# Nanobody design against a HicB-family antitoxin

The target is a HicB-family antitoxin from Acidobacteriota, possibly one domain of a longer protein. HicB proteins are the antitoxin halves of bacterial toxin-antitoxin pairs, in which they neutralize the toxin HicA. The binder is a nanobody of 122 residues. Both chains are numbered sequentially from their first residue.

Target sequence: MEYKGFNAKVEYSADDEVFWGRLLGVDDIVTFEGKSVRELKRSMKDSVEFYLDICSRAGQEPRKKFSGKLLLRLTPELHAEIAKAAEASGQSINEWSKRVFQQAVKG

Starting nanobody: QVQLVETGGGLVQAGGSLRLSCAASGNTSNIFSMGWYRQAPGKQRELVAAISIGGSTLYADSVQGRFTISRDNAKNAVYLQMNSLTPEDTAVYFCNALTRDYDYDELGPSYWGQGTQVTVSS

Folding the sequences together gives this model.
């Protein structure tokens, strides 16, 4: 679920009989709700505009920034398996890992 | 024309709790959200928490899990429950209201209270 380049995680609460949304990719905690998909989409739009206005007035960047660098701590055994897989495919560990991550993110 | 009145500030020991209240009066029909900002001496005013009329909430990361904002729509009031207070929470806390012109889907003016002092002693 997306609005102005923001995505949200959506969950259903049976106790409250309502859908809950939380904005992703932001440092602050921003939530919204709706009893239907239509209401939830409207609430998301309003929540994003609400957050953007607050950030603008505060001089705060609304989105998280990422360097593109990622450090992983792996077991020696997994590291060796990744190295073998990358070599077998003619790729560096970085190239191989990027391809795997890209497939996992897209789903 | 919206007037905001804050109450509930004061002196509290570290680890303690306070509950701030803010009541809106005047032309309140266009209020879109209400919230709390704070300003310590020599520092910029910073957002603490906000809540929209639709129930969306926003918390600064520094207060997440310790502070809870809530709203009573019938009273046009907003509340900030502050738990596990530390001396770093010492500041003047300001109530804020944002308005929207629903006929034109435009942002309206914002309004501020006079502020209430919160002092957390070690």
């Amino acid at each position: 679920m997306e609005y102005k380049g923001f995505n949200a995680k959506v969950e259903y609460s049976a106790d409250d009989e309502v859908f809950w949304g939380r904005l992703l990719g932001v440092d602050d905690i921003v939530t919204f709700e709706g009893k239907s998909v239509r209401e939830l989409k409207r609430s998301m739009k309003d929540s994003v505009e609400f957050y953007l206005d607050i950030c603008s007035r505060a001089g705060q960047e609304p989105r998280k920034k990422f360097s593109g660098k990622l450090l992983l701590r792996l077991t020696p055994e997994l590291h060796a398996e990744i190295a073998k897989a990358a070599e077998a495919s003619g790729q560096s560990i970085n190239e191989w890992s990027k391809r795997v991550f890209q497939q996992a993110v897209k789903g | 024309q919206v007037q905001l009145v804050e109450t509930g500030g004061g002196l509290v020991q570290a680890g303690g709790s306070l509950r701030l209240s803010c009541a809106a009066s005047g032309n309140t029909s266009n209020i879109f959200s209400m919230g709390w900002y704070r300003q310590a001496p020599g520092k910029q005013r910073e957002l603490v928490a906000a809540i929209s009329i639709g129930g969306s909430t926003l918390y600064a990361d520094s207060v997440q899990g310790r502070f809870t904002i809530s709203r009573d729509n019938a009273k046009n009031a907003v509340y900030l429950q502050m738990n596990s207070l530390t001396p770093e929470d010492t500041a003047v806390y300001f109530c804020n209201a944002l308005t929207r012109d629903y006929d034109y889907d435009e942002l309206g003016p914002s309004y501020w209270g006079q502020g209430t002092q919160v002092t957390v002693s070690s």

The site combines a strand, Asp28 to Glu33, with a neighbouring helix that runs from about Ser43 to Ala58. The helix offers a mixed surface: greasy Phe50 and Ile54, acidic Asp46, Glu49 and Asp53, and basic Arg57. The strand has exposed backbone that another chain can pair with. The starting nanobody has no reliably predicted placement here, so its own contacts can't be described.

All structures and binding changes on this page are computer predictions; none has been measured in the lab. Each mutant is built from the running best and compared with it.

## 1. F32Y, S33Y, G55R, T57K

This mutant places two mutations in CDR1 and two in CDR2. The predicted effect is positive, and it becomes the running best. Tyr32 now rests on the target's Phe50 and Asp53 and hydrogen-bonds to Asp53, while Tyr33 covers Phe50 and Ile54. In CDR2, Arg55 only grazes Thr31, and Lys57 pairs with Thr31 backbone to backbone. A likely reason is that tyrosine suits this mixed surface, with an aromatic ring for Phe50 and a hydroxyl for polar neighbours. The four mutations can't be credited separately.

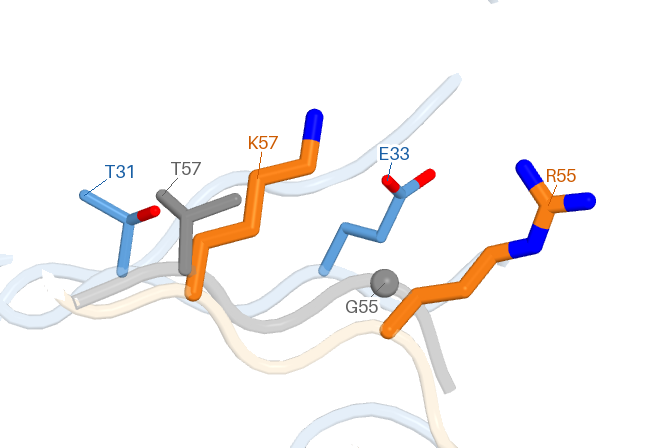
Close-up of T57K and G55R with target residues Thr31 and Glu33; old side chains are gray, new ones orange and the target's residues blue. Each close-up shows one of several predicted models, with close polar atoms joined by dashes; the text goes by what most predictions agree on, which may be fewer bonds.

## 2. S56D, Y59R

Both mutations are in CDR2. The mutant is expected to hurt binding, and the running best stays. There, Ser56 hydrogen-bonds to the target's Ser47 and lies against Ser47 and Phe50, while Tyr59 pairs with Ile29 through backbone alone. With Asp56 and Arg59, the model no longer settles on a reliable placement. Asp56 brings negative charge towards a helix that already carries several acidic residues, which may contribute, but the pair doesn't show which mutation does the harm.

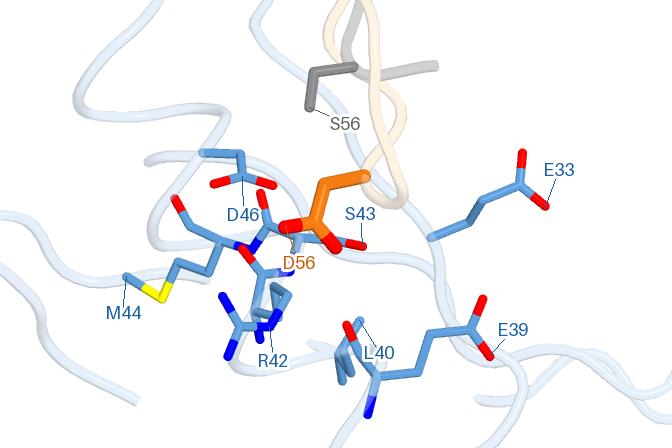
Close-up of S56D, laid onto the earlier design's pose, with target residues Glu33, Glu39, Leu40, Arg42, Ser43, Met44 and Asp46.

## 3. S52H, Y59W, G108S, S110G

Two mutations fall in CDR2 and two in CDR3. Computed binding goes down, and the running best is kept. Before the change, Ser52 brushes Phe50, Tyr59 makes its backbone pairing with Ile29, Gly108 hydrogen-bonds to Arg57 through its backbone, and Ser110 skims Arg57. None of these contacts can be read with confidence in the mutant. Added bulk at 52, 59 and 108 could disturb a close fit, though the set doesn't isolate a cause.

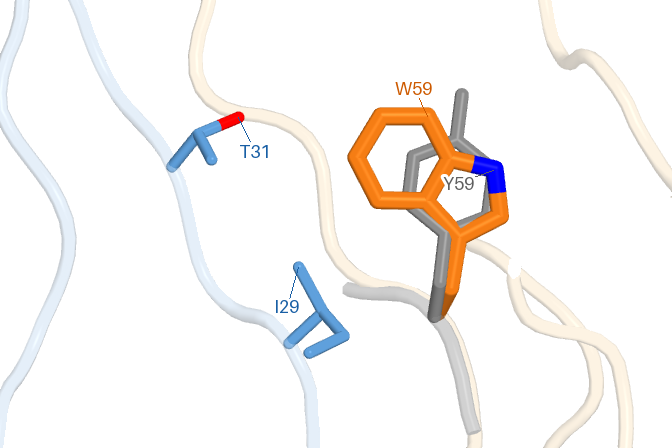
Close-up of Y59W with target residues Ile29 and Thr31.

## 4. S52I, L107Y

One mutation is in CDR2, the other in CDR3. This mutant is predicted to destabilize the complex, so the running best doesn't change. Ser52 starts with a light touch on Phe50, and Leu107 lies against Asp53. Afterwards the predicted placement is too uncertain to interpret. Ile52 is greasy enough for Phe50 but larger than serine, so crowding is a possible reason. Whether Tyr107 matters can't be told from this pair.

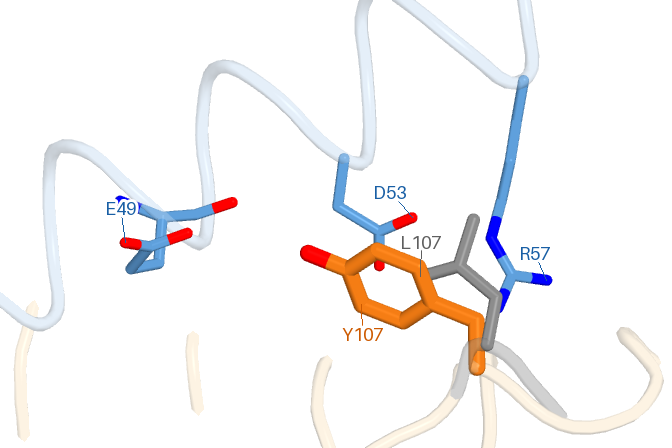
Close-up of L107Y, laid onto the earlier design's pose, with target residues Glu49, Asp53 and Arg57.

## 5. Y59S, L98A

Here a CDR2 tyrosine and a CDR3 leucine are both replaced by small residues. The modelled interaction gets much stronger, and this mutant is the new running best. Ser59 keeps the backbone pairing with Ile29, and Ala98 still sits against Arg57. The visible gain is at the unchanged Tyr33, which now lies against Asp53 and hydrogen-bonds to both Asp53 and Arg57. Less side-chain bulk may let Tyr33 settle closer to the helix, but the two mutations aren't separated.

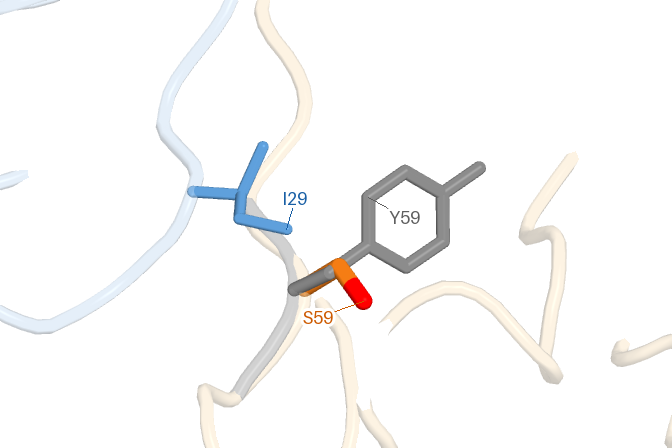
Close-up of Y59S with target residue Ile29.

## 6. I51G, K57I, S59V, R100T

Three mutations are in CDR2 and one is in CDR3. Predicted binding is about unchanged, and the running best stays as it is. Gly51 brushes Phe50 just as Ile51 does. Ile57 and Val59 keep the backbone hydrogen bonds to Thr31 and Ile29, while Thr100 loses only a slight touch on Asp53. The near-neutral result makes sense if positions 57 and 59 serve mainly through their backbone, which these side-chain changes leave paired.

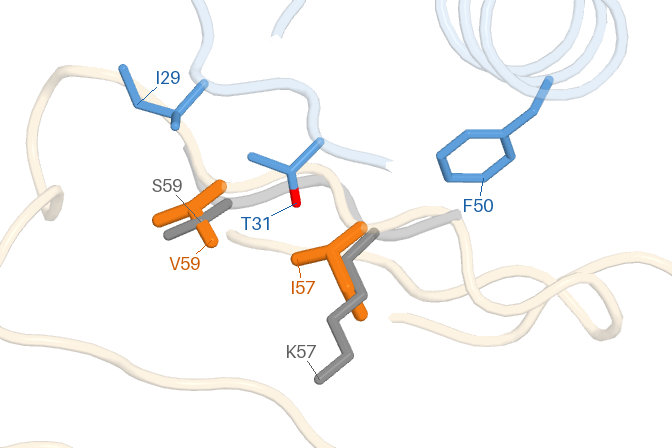
Close-up of K57I and S59V with target residues Ile29, Thr31 and Phe50.

## 7. S52W, G108Q

This mutant puts larger residues into CDR2 and CDR3. It is predicted to destabilize the complex strongly and isn't carried forward. Trp52 covers Ser47 as well as Phe50, and Ser56 gains a hydrogen bond to Ser47. Elsewhere, Gln108 loses the backbone hydrogen bond to Arg57, Tyr32 loses its hydrogen bond to the backbone of Phe50, and both Tyr32 and Tyr33 come away from Asp53. Trp52 is probably too large to share Phe50 with the tyrosines, though Gln108 may add to the loss.

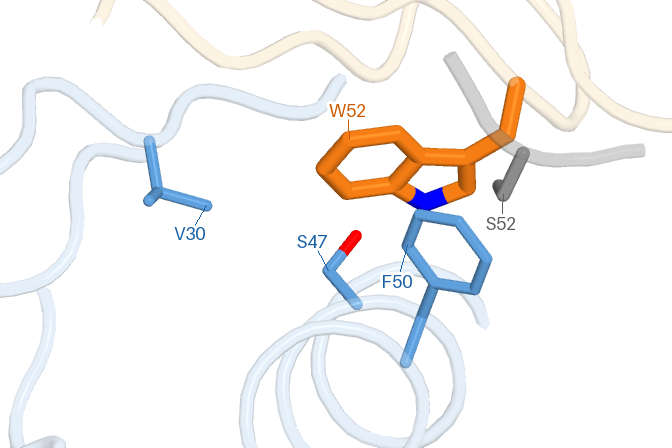
Close-up of S52W with target residues Val30, Ser47 and Phe50.

## 8. S56G, L107Q

A CDR2 serine and a CDR3 leucine change here. The predicted effect is close to nil, and the running best remains in place. Gly56 keeps only light touches on Thr31, Phe32, Ser47 and Phe50, and the binder's Leu58 loses its contact with Ile54. Gln107 still lies against Asp53 and Arg57 and gains a hydrogen bond to the target's Ser56. Polar Gln107 fits these polar neighbours, which may offset what is lost elsewhere.

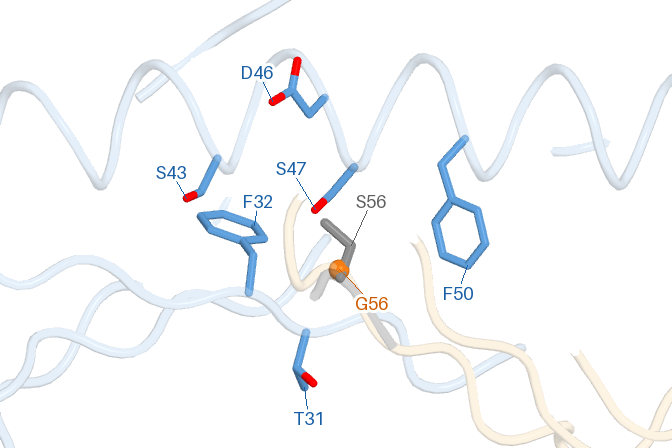
Close-up of S56G with target residues Thr31, Phe32, Ser43, Asp46, Ser47 and Phe50.

## 9. Y33Q, S52K

One mutation is in CDR1 and one in CDR2. Computed binding goes down sharply, and the running best is retained. Tyr33 had been covering Phe50, Asp53 and Ile54 while hydrogen-bonding to Asp53 and Arg57; Ser52 had rested on Phe50. The mutant has no dependable placement. Gln33 is polar but lacks the aromatic ring that faces Phe50 and Ile54, a plausible reason for the loss, although Lys52 could also be responsible.

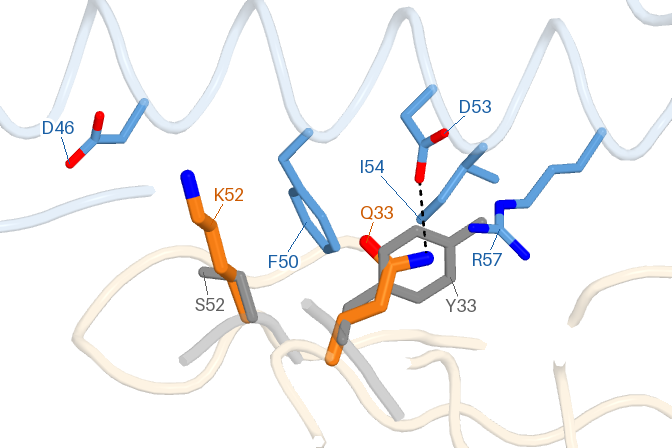
Close-up of Y33Q and S52K with target residues Asp46, Phe50, Asp53, Ile54 and Arg57.

## 10. Y32F, Y33R, S59Y, Y102D

The mutations span all three CDRs. The mutant is expected to hurt, and the running best holds. Phe32 keeps its place on Phe50 and Asp53 but loses the hydrogen bond to the backbone of Phe50. Arg33 gains a salt bridge with Asp53 yet brings positive charge close to Arg57. Tyr59 preserves the pairing with Ile29, and residue 102 has no steady target contact before or after. Ser52 and Ser56 gain hydrogen bonds to Asp46, while Leu58 leaves Ile54 and Ser110 loses a hydrogen bond to Arg57. Repulsion between Arg33 and Arg57 may outweigh the new salt bridge.

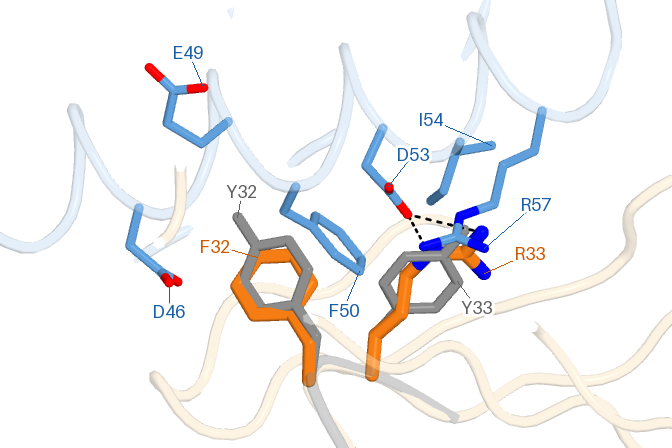
Close-up of Y33R and Y32F with target residues Asp46, Glu49, Phe50, Asp53, Ile54 and Arg57.

## 11. A50V, S52K, S59P, L107F

Three CDR2 mutations are joined by one in CDR3. The modelled interaction gets far weaker, leaving the running best unchanged. Beforehand, Ala50 and Ser52 sit on Phe50, Ser59 pairs with Ile29, and Leu107 lies against Asp53 and Arg57. No reliable placement survives the change. A charged Lys52 is a poor match for greasy Phe50, which may be part of the answer, but four changes at once leave the cause open.

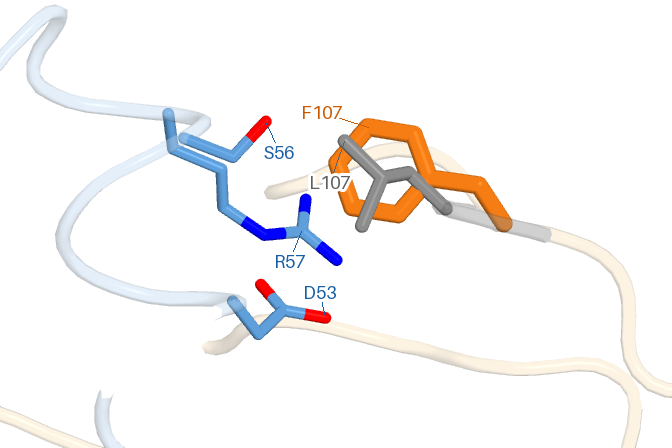
Close-up of L107F, laid onto the earlier design's pose, with target residues Asp53, Ser56 and Arg57.

## 12. N30G, S59Y, A98S, L107Y

This mutant changes one residue in CDR1, one in CDR2 and two in CDR3. Its predicted binding is about level with the running best, which is kept. Residue 30 has no steady target contact either way. Tyr59 keeps the backbone pairing, Ser98 stays against Arg57, and Tyr107 lies on Asp53 and the target's Ser56 instead of Arg57. The binder's Ser52 and Ser56 gain hydrogen bonds to Asp46, and its Ser56 also bonds to the backbone of Ser47. Ser98 is nearly as small as alanine, which may be why that contact persists.

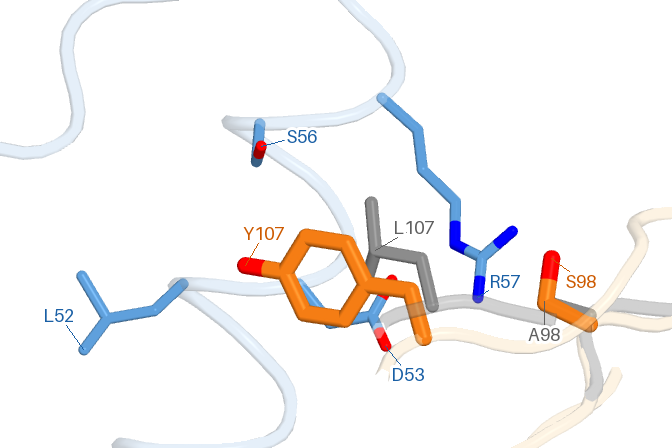
Close-up of L107Y and A98S with target residues Leu52, Asp53, Ser56 and Arg57.

## 13. I51F, I53S, Y102D, G108A

Two mutations are in CDR2 and two in CDR3. The mutant is predicted to stabilize the complex, and it takes over as the running best. Its contacts give little explanation. Phe51 loses a faint touch on Phe50, residues 53 and 102 have no steady target contact before or after, and Ala108 keeps the backbone hydrogen bond to Arg57. Framework Tyr37 gains contact with Ala58, while Leu58 leaves Ile54 and Ser110 loses a hydrogen bond to Arg57. The improvement belongs to the set, with its cause unresolved.

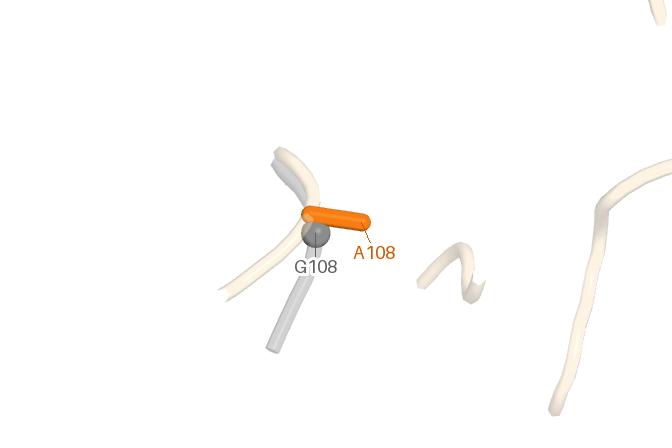
Close-up of G108A, with no target residue close enough to be drawn.

## 14. S52Y, S59N, P109V, S110G

CDR2 and CDR3 each receive two mutations. This is expected to hurt badly, and the running best carries on. Tyr52 covers Ser47 and Phe50 and hydrogen-bonds to Ser47, and Ser53 gains contact with Asp46, including a hydrogen bond. Asn59 retains the Ile29 pairing, but Val109 and Gly110 lose slight touches on Arg57. Most strikingly, Tyr32 loses all its contacts with Phe50 and Asp53. Large Tyr52 may compete with Tyr32 for the space around Phe50.

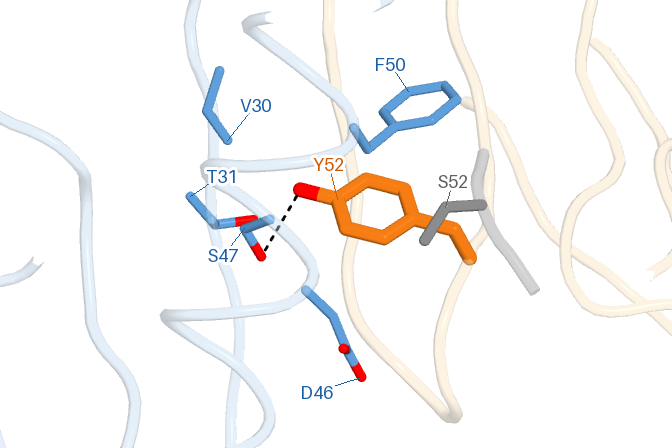
Close-up of S52Y with target residues Val30, Thr31, Asp46, Ser47 and Phe50.

## 15. A98R, T99S

Both mutations are in CDR3. The predicted effect is strongly negative, and the running best is not replaced. Arg98 still lies against Arg57, but now sets positive charge beside positive charge. Ser99 loses the backbone hydrogen bond that Thr99 makes to Arg57, and Tyr32 again loses its contacts with Phe50 and Asp53. Charge repulsion at 98 is the likeliest reason, though T99S isn't tested alone.

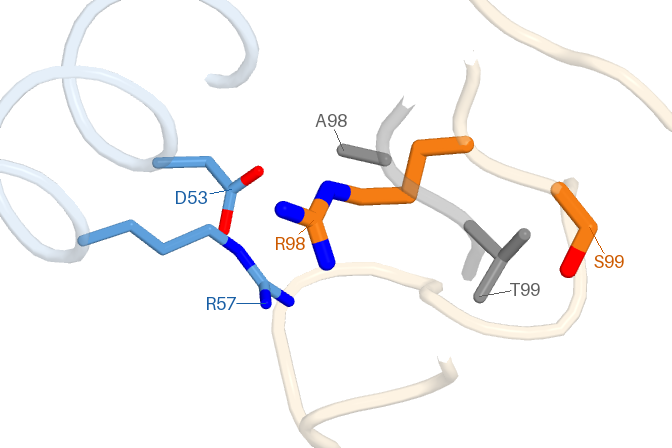
Close-up of A98R and T99S with target residues Asp53 and Arg57.

## 16. S52W, S56N

Both mutations are in CDR2. Computed binding goes down by a wide margin, so the running best stays. Trp52 spreads over Val30, Ser47 and Phe50. Asn56 leaves Ser47 and Phe50 for Phe32 and hydrogen-bonds to the backbone of Glu33. In exchange, Tyr32 loses its hydrogen bond to the backbone of Phe50 and its contact with Asp53, and Tyr33 loses its hydrogen bond to Asp53. Trp52 again seems too bulky to sit beside the tyrosines, with Asn56 as a possible contributor.

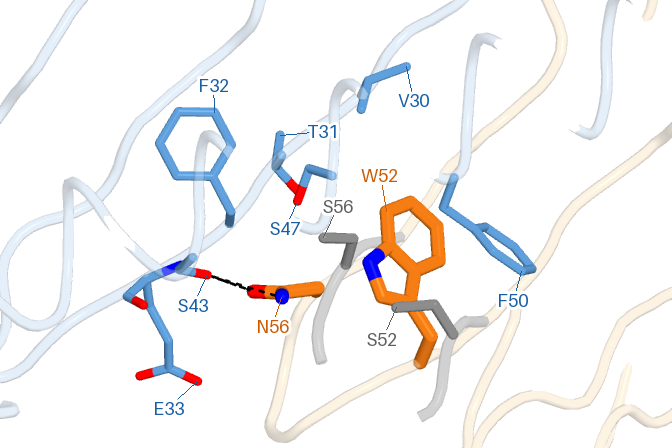
Close-up of S56N and S52W with target residues Val30, Thr31, Phe32, Glu33, Ser43, Ser47 and Phe50.

## 17. Y33S, S52T, R55G, A108G

One CDR1, two CDR2 and one CDR3 mutation are combined. The mutant is predicted to destabilize the complex severely, and the running best remains. It gives up Tyr33's contacts with Phe50, Asp53, Ile54 and Arg57, along with Arg55's light touches on Thr31, Phe32 and Glu33. Ser52's contact with Phe50 and the 108 backbone bond to Arg57 can't be confirmed either, as the placement becomes unreliable. Ser33 is too small to replace the tyrosine ring, the most plausible reason here.

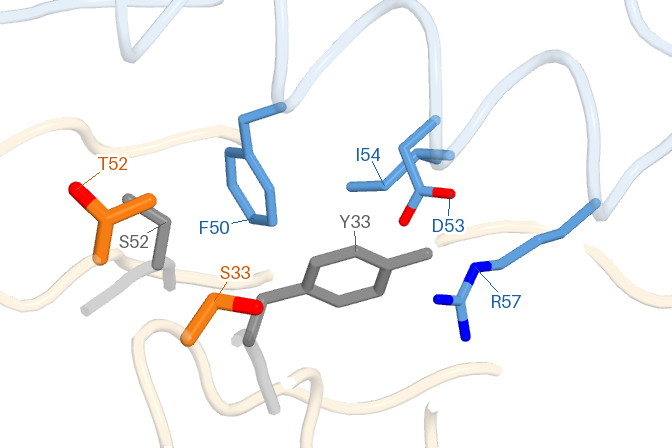
Close-up of Y33S and S52T with target residues Phe50, Asp53, Ile54 and Arg57.

## 18. Y32F, S59Y, A98L, P109L

The last mutant changes CDR1, CDR2 and two CDR3 positions. The modelled interaction gets much weaker, and the running best stands. Tyr32's hydrogen bond to the backbone of Phe50, Ser59's pairing with Ile29, Ala98's contact with Arg57 and Pro109's slight touch there are no longer reliably predicted. Leu98 restores bulk beside Arg57, which may crowd the interface, but Phe32 and Leu109 could contribute too.

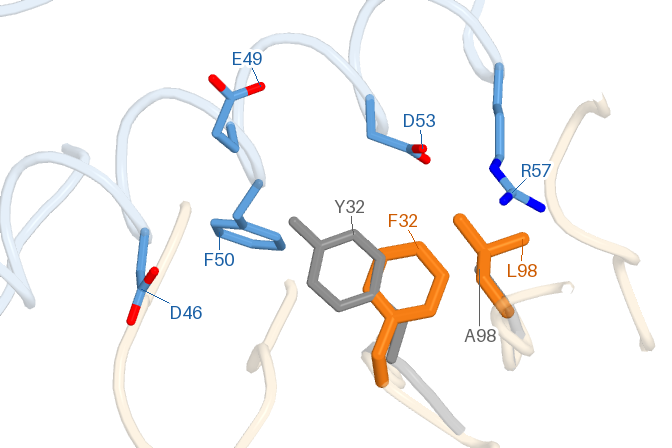
Close-up of Y32F and A98L, laid onto the earlier design's pose, with target residues Asp46, Glu49, Phe50, Asp53 and Arg57.

## Final design

The overall best is the mutant from section 13. It is predicted to bind far better than the starting nanobody, with a confidently modelled interface.

Final nanobody: QVQLVETGGGLVQAGGSLRLSCAASGNTSNIYYMGWYRQAPGKQRELVAAFSSGRSKLSADSVQGRFTISRDNAKNAVYLQMNSLTPEDTAVYFCNAATRDDDYDELAPSYWGQGTQVTVSS

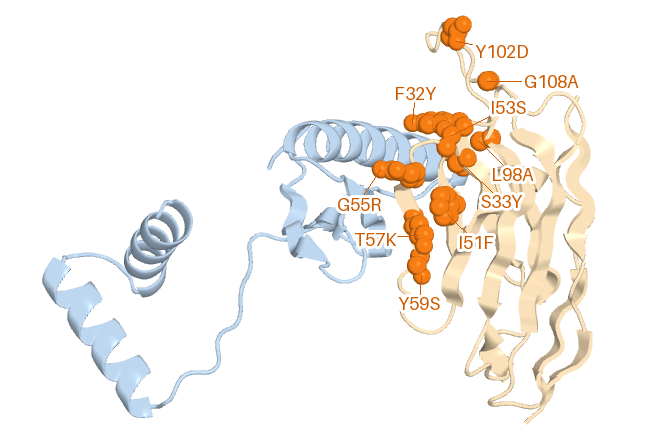
The whole final complex, with the target pale blue, the binder pale orange and the side chains that differ from the start shown as orange spheres.

## What this target wants from a binder

The predictions favor a binder that builds around the target's Phe50, with Asp53, Ile54 and Arg57 alongside. Tyrosines at 32 and 33 do most of this work, combining aromatic surface with hydrogen bonding. Gln, Ser and Arg at 33 all appear in weaker mutants. Phe32 does too, but always with other mutations.

Position 52 favors serine. Larger or charged replacements all occur in losing sets, and Trp or Tyr there coincides with lost tyrosine contacts. Position 98 favors a small, uncharged residue: Ala and Ser are accepted, while Arg and Leu accompany large predicted losses.

Positions 57 and 59 contribute backbone pairing to the target strand. Their side chains have some freedom, since Ile57 and Val59 are tolerated together and Tyr59 appears in a near-neutral set. Arg, Trp and Pro at 59 occur only in weaker mutants. At 108, Gly and Ala both support the backbone bond to Arg57, while larger Gln coincides with its loss.

Some positions are more forgiving. Ser56 can become Gly with little predicted cost when Gln107 accompanies it, and 107 also accepts Tyr in one set. The main things to avoid are bulk at 52, positive charge facing Arg57, and loss of the aromatic ring at 33. Because nearly every mutation was tried in company, these remain patterns in the predictions, not isolated effects.